# Fitting a nanobody to an acidic face of a response regulator

The chemical problem at this site is to bind a surface rich in carboxylates, with small nonpolar patches among them. Charged groups and exposed backbone give up water when a binder covers them, so they generally need new polar partners, while nonpolar patches call for a close fit. The target is a response regulator from Bacillaceae, possibly a single domain of it, and the binder is a 123-residue nanobody (VHH).

Target sequence: MKRILIIDDEPSICASLEFALEDEYEVESTTDPDQGVQLIKESHYHLCLLDLKIGNRDGLDVLQEIKQEKPGMIVIMITPTARLNRQ

Starting nanobody: QVQLQESGGGLVQAGGSLRLTCALSERILSIRVLGWFRQPPGKEREFVASLNTRNGRTHYTDSVKGRFTISRDNAENTLYLQMNSLKTEDTAVYYCAANLFSSPHYESDYAYWGQGTQVTVSS

Predicted starting complex, target first:
Amino acid sequence: MKRILIIDDEPSICASLEFALEDEYEVESTTDPDQGVQLIKESHYHLCLLDLKIGNRDGLDVLQEIKQEKPGMIVIMITPTARLNRQ
Amino acid sequence: QVQLQESGGGLVQAGGSLRLTCALSERILSIRVLGWFRQPPGKEREFVASLNTRNGRTHYTDSVKGRFTISRDNAENTLYLQMNSLKTEDTAVYYCAANLFSSPHYESDYAYWGQGTQVTVSS
């Protein structure tokens, strides 16, 4: 089963994405981008879902950190939570 | 509400072993991750180990890998931490904690916490 890491500072978004994906994927998540980069360093993930806005950090900066650690990591930038939560 | 209660702490000689137990309330169906954290004297609380309740995947901080094992019973009401080859730097208050989504080690993602149990490793 493919492993996915979700990095999003909203606990409800992490939980909603996990619920949506857990039947087909092993899902882990974190609300902290620094812990997210650490997870990528210490574990193997096939894909990272990364929010464009993570608290006071720009998701593109977090993407750069991830690519520095694992240049071949597949990262999909995800949209603001309004589309997932209808808000 | 989820209530957590640690037990099994105490004084142990370096090189020895100790098993911590965390009893959870009957409301564990929503829990996705169970974890152990510790607070060494004069230091901030730090991650030790976690167990995903759905797929059994574990995470360990580097300093305990190969020495500590996180596990739970088949009823899923009890979490364990088996601590082998203990070192004086393992001296800390140990906390069990529960997380409502699959975040394995970020302390702020854990929603429910026990009161802690003291582990003291003497040389």

Nothing here is measured in a lab: every structure and every effect on binding is a computational prediction. Residues are numbered sequentially along each chain, not by an antibody scheme. Each candidate carries one nanobody mutation and is compared with the parent, the best design so far. The parent changes only when a candidate beats it.

## 1. R to W at position 32

Binder R32, in CDR1, forms salt bridges with the target's helical E18 and E22. Tryptophan here is predicted to weaken binding greatly. The model cannot place this candidate with confidence, probably because a neutral indole cannot balance the glutamates' charge.

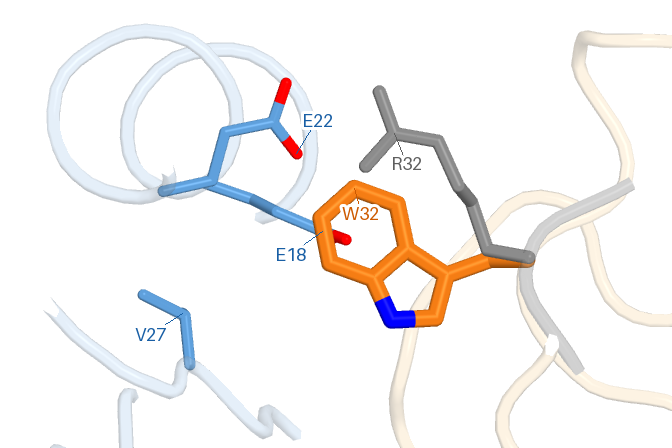
R to W at position 32, overlaid on the parent's pose near E18, E22 and V27, with the old side chain gray, the new one orange and target residues blue. Here and below, any dashes link polar atoms that lie close in one sampled model; the discussion ignores those that don't recur across predictions.

## 2. R to G at position 32

This mutation removes the side chain that pairs with target E18 and E22. Introducing glycine is expected to lower binding sharply. No reliable complex emerges. Since both a bulky residue and the smallest one fare badly, lost charge is a likelier cause than crowding.

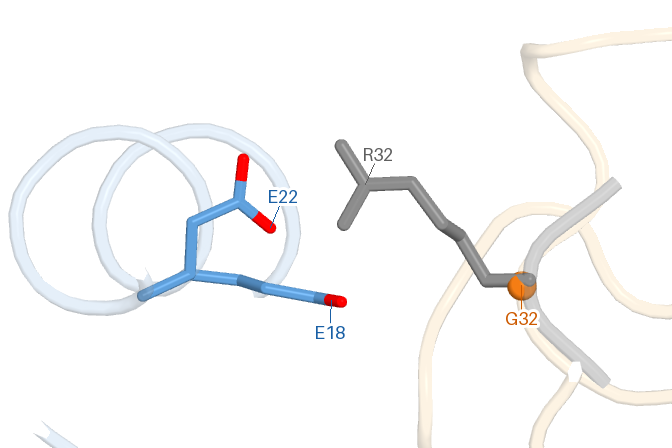
R to G at position 32, overlaid on the parent's pose beside target E18 and E22.

## 3. F to L at position 101

Binder F101, in CDR3, rests against target P11, C14, A15 and T31. The computed effect of leucine is strongly unfavorable, and the binding geometry becomes uncertain. Leucine is still hydrophobic, so this shallow patch may need the breadth of a flat ring.

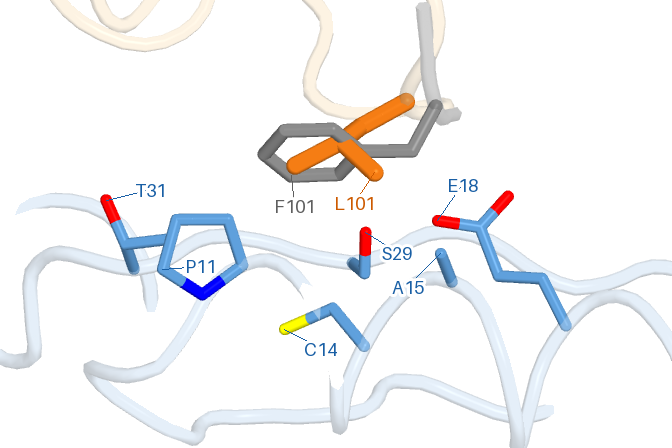
F to L at position 101, with target P11, C14, A15 and T31.

## 4. Y to R at position 106

The CDR3 residue Y106 lies against target D32 and Q35. The arginine variant is predicted to be strongly affinity-lowering and has no dependable pose. Although it could in principle pair with D32, its flexible chain seems a poor substitute for the ring's packing.

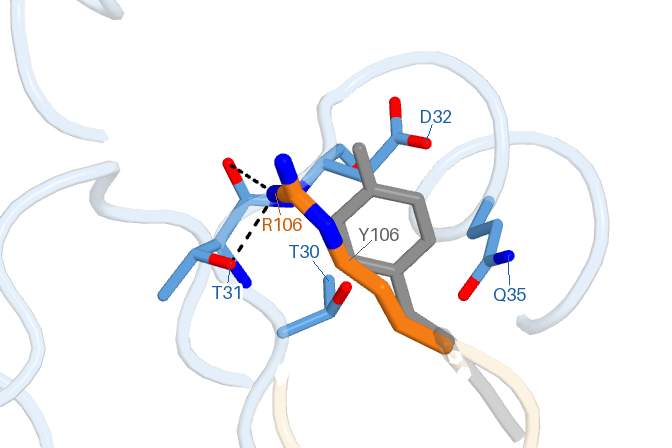
Y to R at position 106, near target D32 and Q35.

## 5. R to H at position 32

Histidine replaces the arginine that bridges target E18 and E22. The mutation weakens predicted binding severely, again without a trustworthy placement. Histidine is shorter and mostly uncharged at neutral pH, so all three substitutions suggest a need for positive charge with reach.

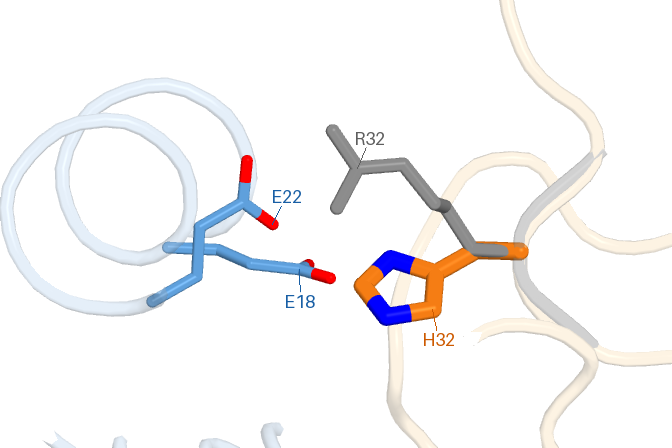
R to H at position 32, overlaid on the parent's pose next to target E18 and E22.

## 6. S to L at position 103

In CDR3, S103 hydrogen-bonds to the backbone of target S29, a strand residue. Introducing leucine is predicted to lower binding by a wide margin. The model settles on no clear arrangement. Leucine lacks the hydroxyl and may also crowd the loop where it meets the strand.

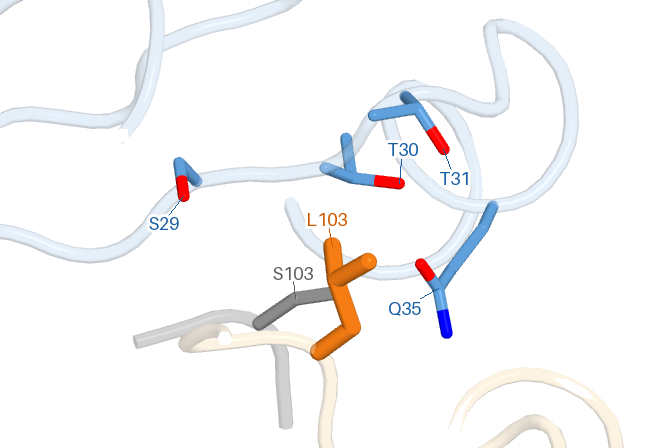
S to L at position 103, alongside target S29, T30, T31 and Q35.

## 7. P to V at position 104

Binder P104 sits against the target's helical L39. Valine has a highly unfavorable modelled effect, and the docking is unresolved. As both residues are small and nonpolar, proline's restraint on the CDR3 backbone is plausibly what is missed.

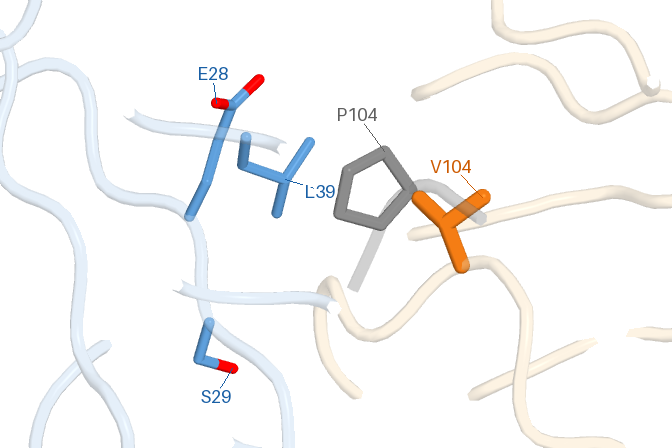
P to V at position 104, with target E28, S29 and L39.

## 8. S to G at position 108

S108 belongs to CDR3 but makes no lasting contact with the target. The glycine variant is computed to be strongly affinity-lowering, with no convincing bound geometry. Contacts do not explain this; extra flexibility in the loop is one possibility.

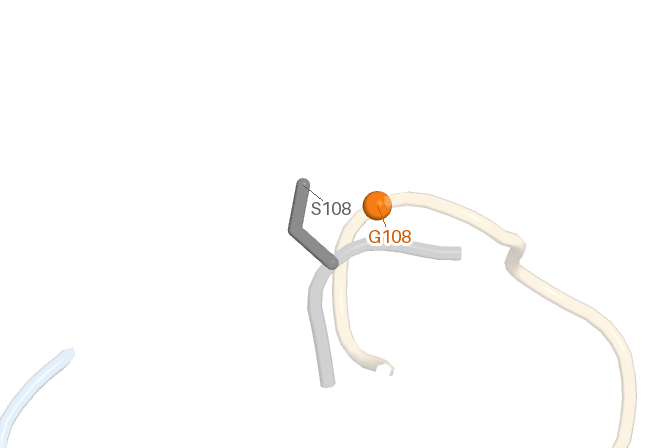
S to G at position 108, with no target residue close enough to draw.

## 9. N to L at position 55

N55, in CDR2, only grazes the target's strand residue E26. Leucine strengthens predicted binding, and this candidate becomes the parent.

L55 now packs against E26, presumably using the nonpolar stem of the glutamate. Its binder neighbor R54, already paired with target E22, also gains packing against that residue, a hydrogen bond to its backbone and a salt bridge to target D23. Part of the benefit may therefore come from a better-seated CDR2.

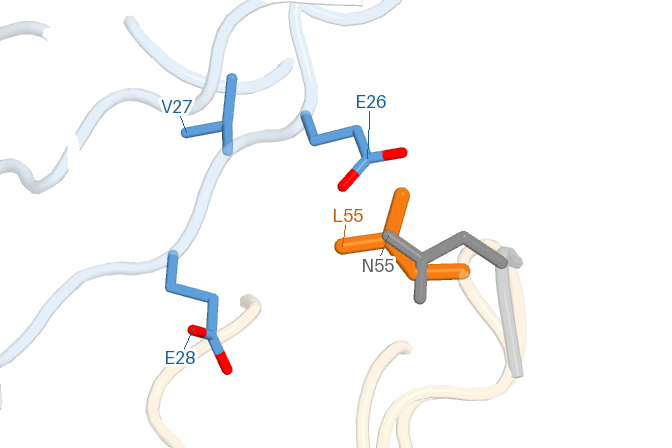
N to L at position 55, beside target E26, V27 and E28.

## 10. L to Y at position 55

The parent's L55 leans on target E26. Introducing tyrosine is expected to raise binding, and Y55 is carried forward in the new parent.

Y55 keeps the E26 packing and adds a hydrogen bond to the backbone of target Y25. A ring with a polar tip appears well suited to a spot where packing surface lies beside available backbone.

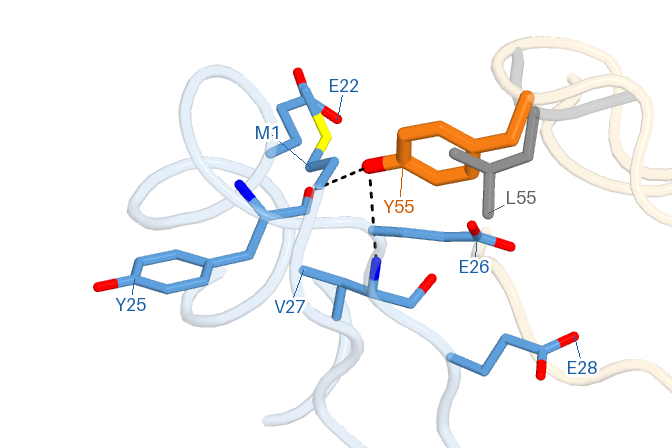
L to Y at position 55, among target M1, E22, Y25 and E26.

## 11. S to W at position 102

S102, in CDR3, hydrogen-bonds to target E18 through both side chain and backbone, and pairs backbone to backbone with target S29. The predicted effect of tryptophan is very unfavorable, so the parent stays.

W102 retains the backbone bonds, packs against target E18, V27 and E28, and hydrogen-bonds to E22. Binder Y55 and F101 gain contact with target M1 and E18, respectively. However, the serine's side-chain bond is gone, R32 loses its salt bridge to target E18, R54 loses its bridge to D23, and F101 leaves A15. The indole seems to win its contacts by displacing more valuable ones.

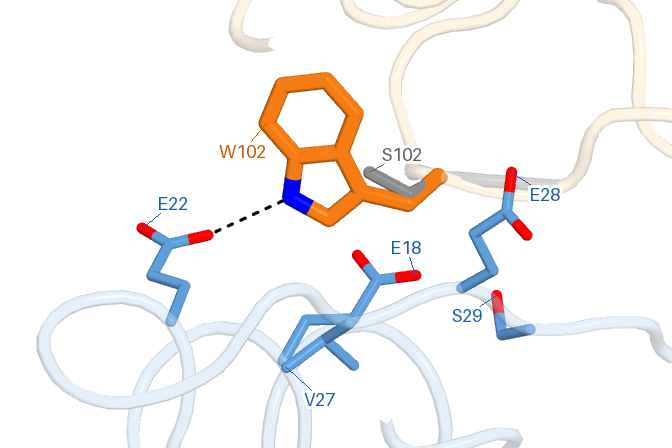
S to W at position 102, with target E18, E22, V27, E28 and S29.

## 12. F to S at position 101

Serine replaces the ring covering target P11, C14, A15 and T31. This variant is modelled as strongly affinity-lowering.

S101 makes no sustained contact. Binder S102 forms new hydrogen bonds to target S29 but loses its backbone bonds to S29 and E18, and binder H59 stops packing against target E28. The ring apparently both covers the patch and holds the adjoining loop in register.

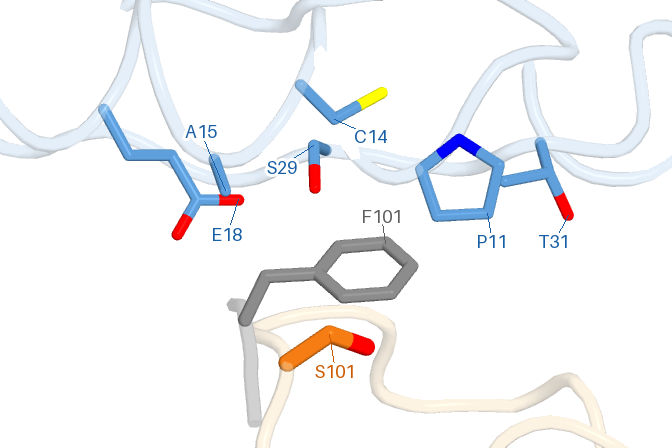
F to S at position 101, facing target P11, C14, A15 and T31.

## 13. R to P at position 54

In the parent's CDR2, R54 forms salt bridges with target E22 and D23, lies against E22 and hydrogen-bonds to its backbone. Proline is predicted to weaken binding greatly. P54 has no persistent target contact, and the loss of arginine's charge and reach is the simplest explanation.

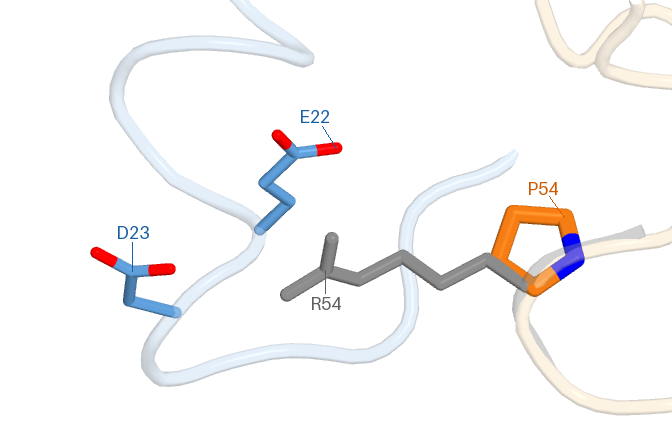
R to P at position 54, near target E22 and D23.

## 14. H to F at position 105

H105, in CDR3, packs against target L39 in the current parent. Introducing phenylalanine is expected to lower binding substantially.

F105 touches both L39 and Q35, and binder R32 gains packing against target E18, so the contacts do not account for the drop. Histidine's polarity may suit these partly polar surroundings better.

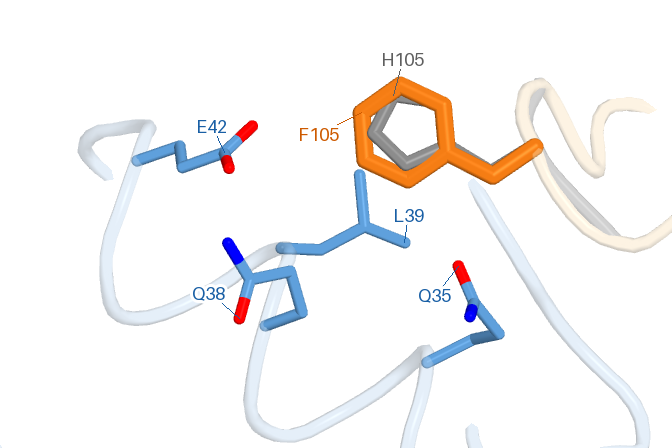
H to F at position 105, with target Q35, Q38, L39 and E42.

## 15. N to W at position 52

The CDR2 residue N52 just brushes target V27. The computed effect of tryptophan is strongly unfavorable, and no well-defined complex results. Light contact need not mean spare room, and the indole may simply not fit.

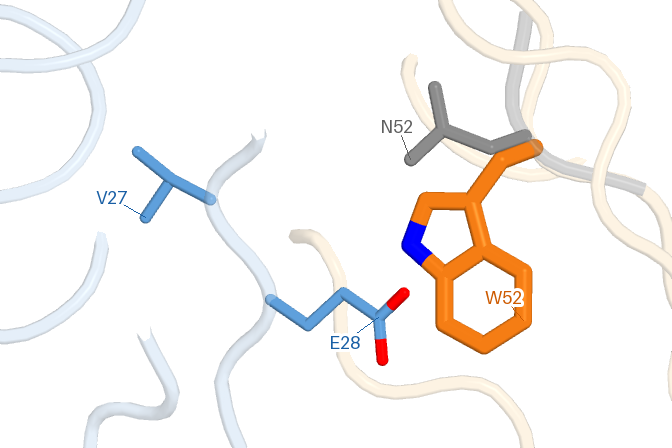
N to W at position 52, beside target V27 and E28.

## 16. R to Y at position 54

Tyrosine replaces the arginine that engages target E22 and D23. The variant is predicted to be severely affinity-lowering, and its position on the target is uncertain. Tyrosine can pack and hydrogen-bond but, like proline, carries no charge, which again points to the salt bridges.

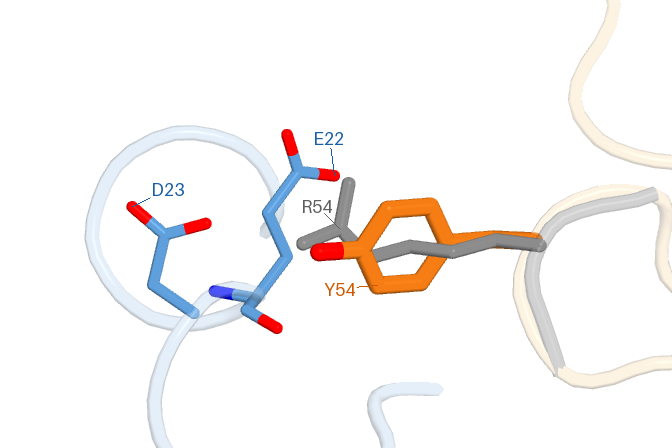
R to Y at position 54, overlaid on the parent's pose near target E22 and D23.

## 17. Y to K at position 55

The parent's Y55 rests on target E26 and hydrogen-bonds to the backbone of target Y25. Lysine weakens predicted binding, and Y55 is retained.

K55 gives up those contacts and bonds to the backbone of target E22. Binder R54 loses its hydrogen bond, packing and salt bridge with E22, while binder H105 gains a hydrogen bond to target E42. The lysine seems to compete with its neighbor, so added positive charge need not help even on an acidic face.

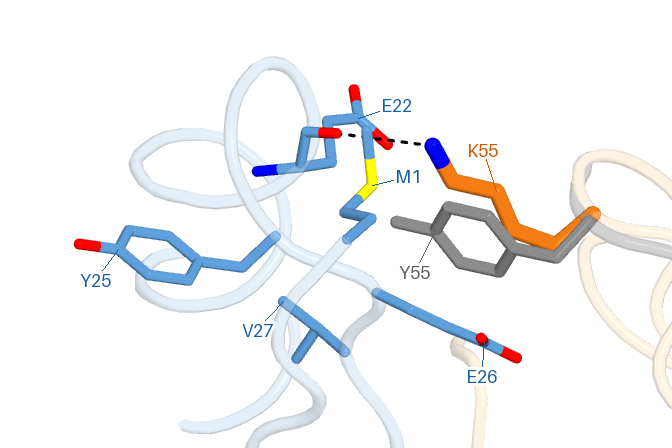
Y to K at position 55, among target E22, Y25 and E26.

## 18. F to P at position 101

This mutation removes the ring from target P11, C14, A15 and T31. Introducing proline is predicted to lower binding steeply, and the model finds no secure placement. As with leucine and serine, a smaller, nonaromatic side chain probably cannot span the patch.

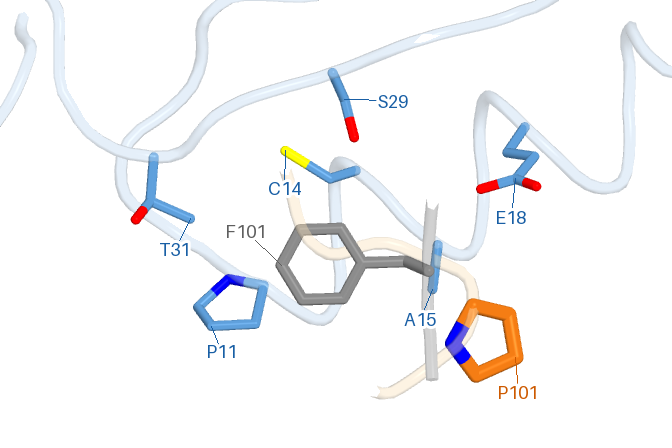
F to P at position 101, overlaid on the parent's pose by target P11, C14, A15 and T31.

## 19. N to R at position 52

Arginine replaces the asparagine that skims target V27. The modelled effect is highly unfavorable, with no credible bound arrangement. Arginine and tryptophan differ in chemistry but are both large, which suggests limited space here.

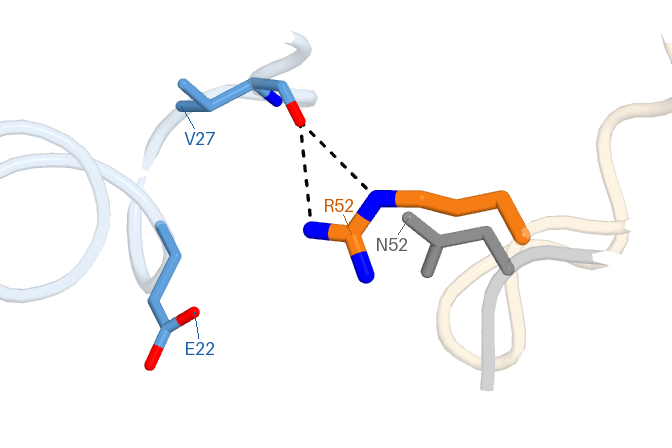
N to R at position 52, near target E22 and V27.

## What this target wants

The best design overall is candidate 10, which differs from the start only by N to Y at position 55, reached by way of leucine. Its predicted binding is far better than the start's, and its interface is modelled with confidence.

Final nanobody: QVQLQESGGGLVQAGGSLRLTCALSERILSIRVLGWFRQPPGKEREFVASLNTRYGRTHYTDSVKGRFTISRDNAENTLYLQMNSLKTEDTAVYYCAANLFSSPHYESDYAYWGQGTQVTVSS

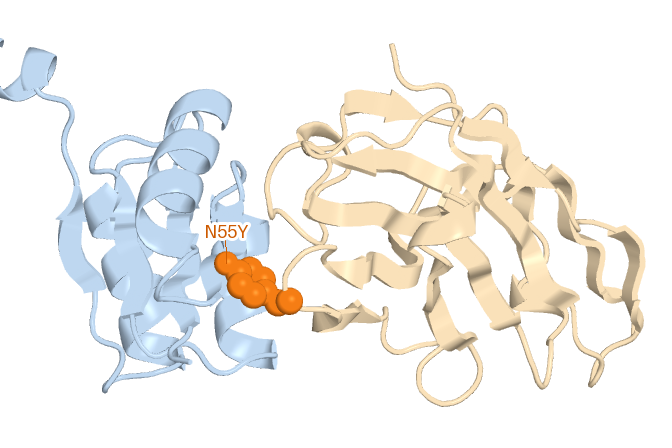
The whole final complex, with the target pale blue, the binder pale orange and the changed side chain, Y55, as orange spheres.

The predictions favor long, positive side chains at binder positions 32 and 54, where arginines meet the target's acidic E18, E22 and D23. At position 55 they favor packing against target E26, best of all with a tyrosine that also bonds to the target backbone.

In CDR3, they favor an aromatic F101 over the target's P11, C14, A15 and T31 patch, and small, polar S102 and S103 along target S29. P104 and H105 are preferred against target L39, and Y106 against target D32 and Q35. Binder R57, H59 and D109 also contact the target, at E26, E28 and T31 respectively, but remain untested.

The predictions argue against neutralizing R32 or R54, shrinking F101, adding bulk at positions 52, 102 or 103, and placing a lysine beside R54. They also disfavor changes likely to loosen CDR3 at 104 or 108, and extra packing that comes at the cost of existing salt bridges.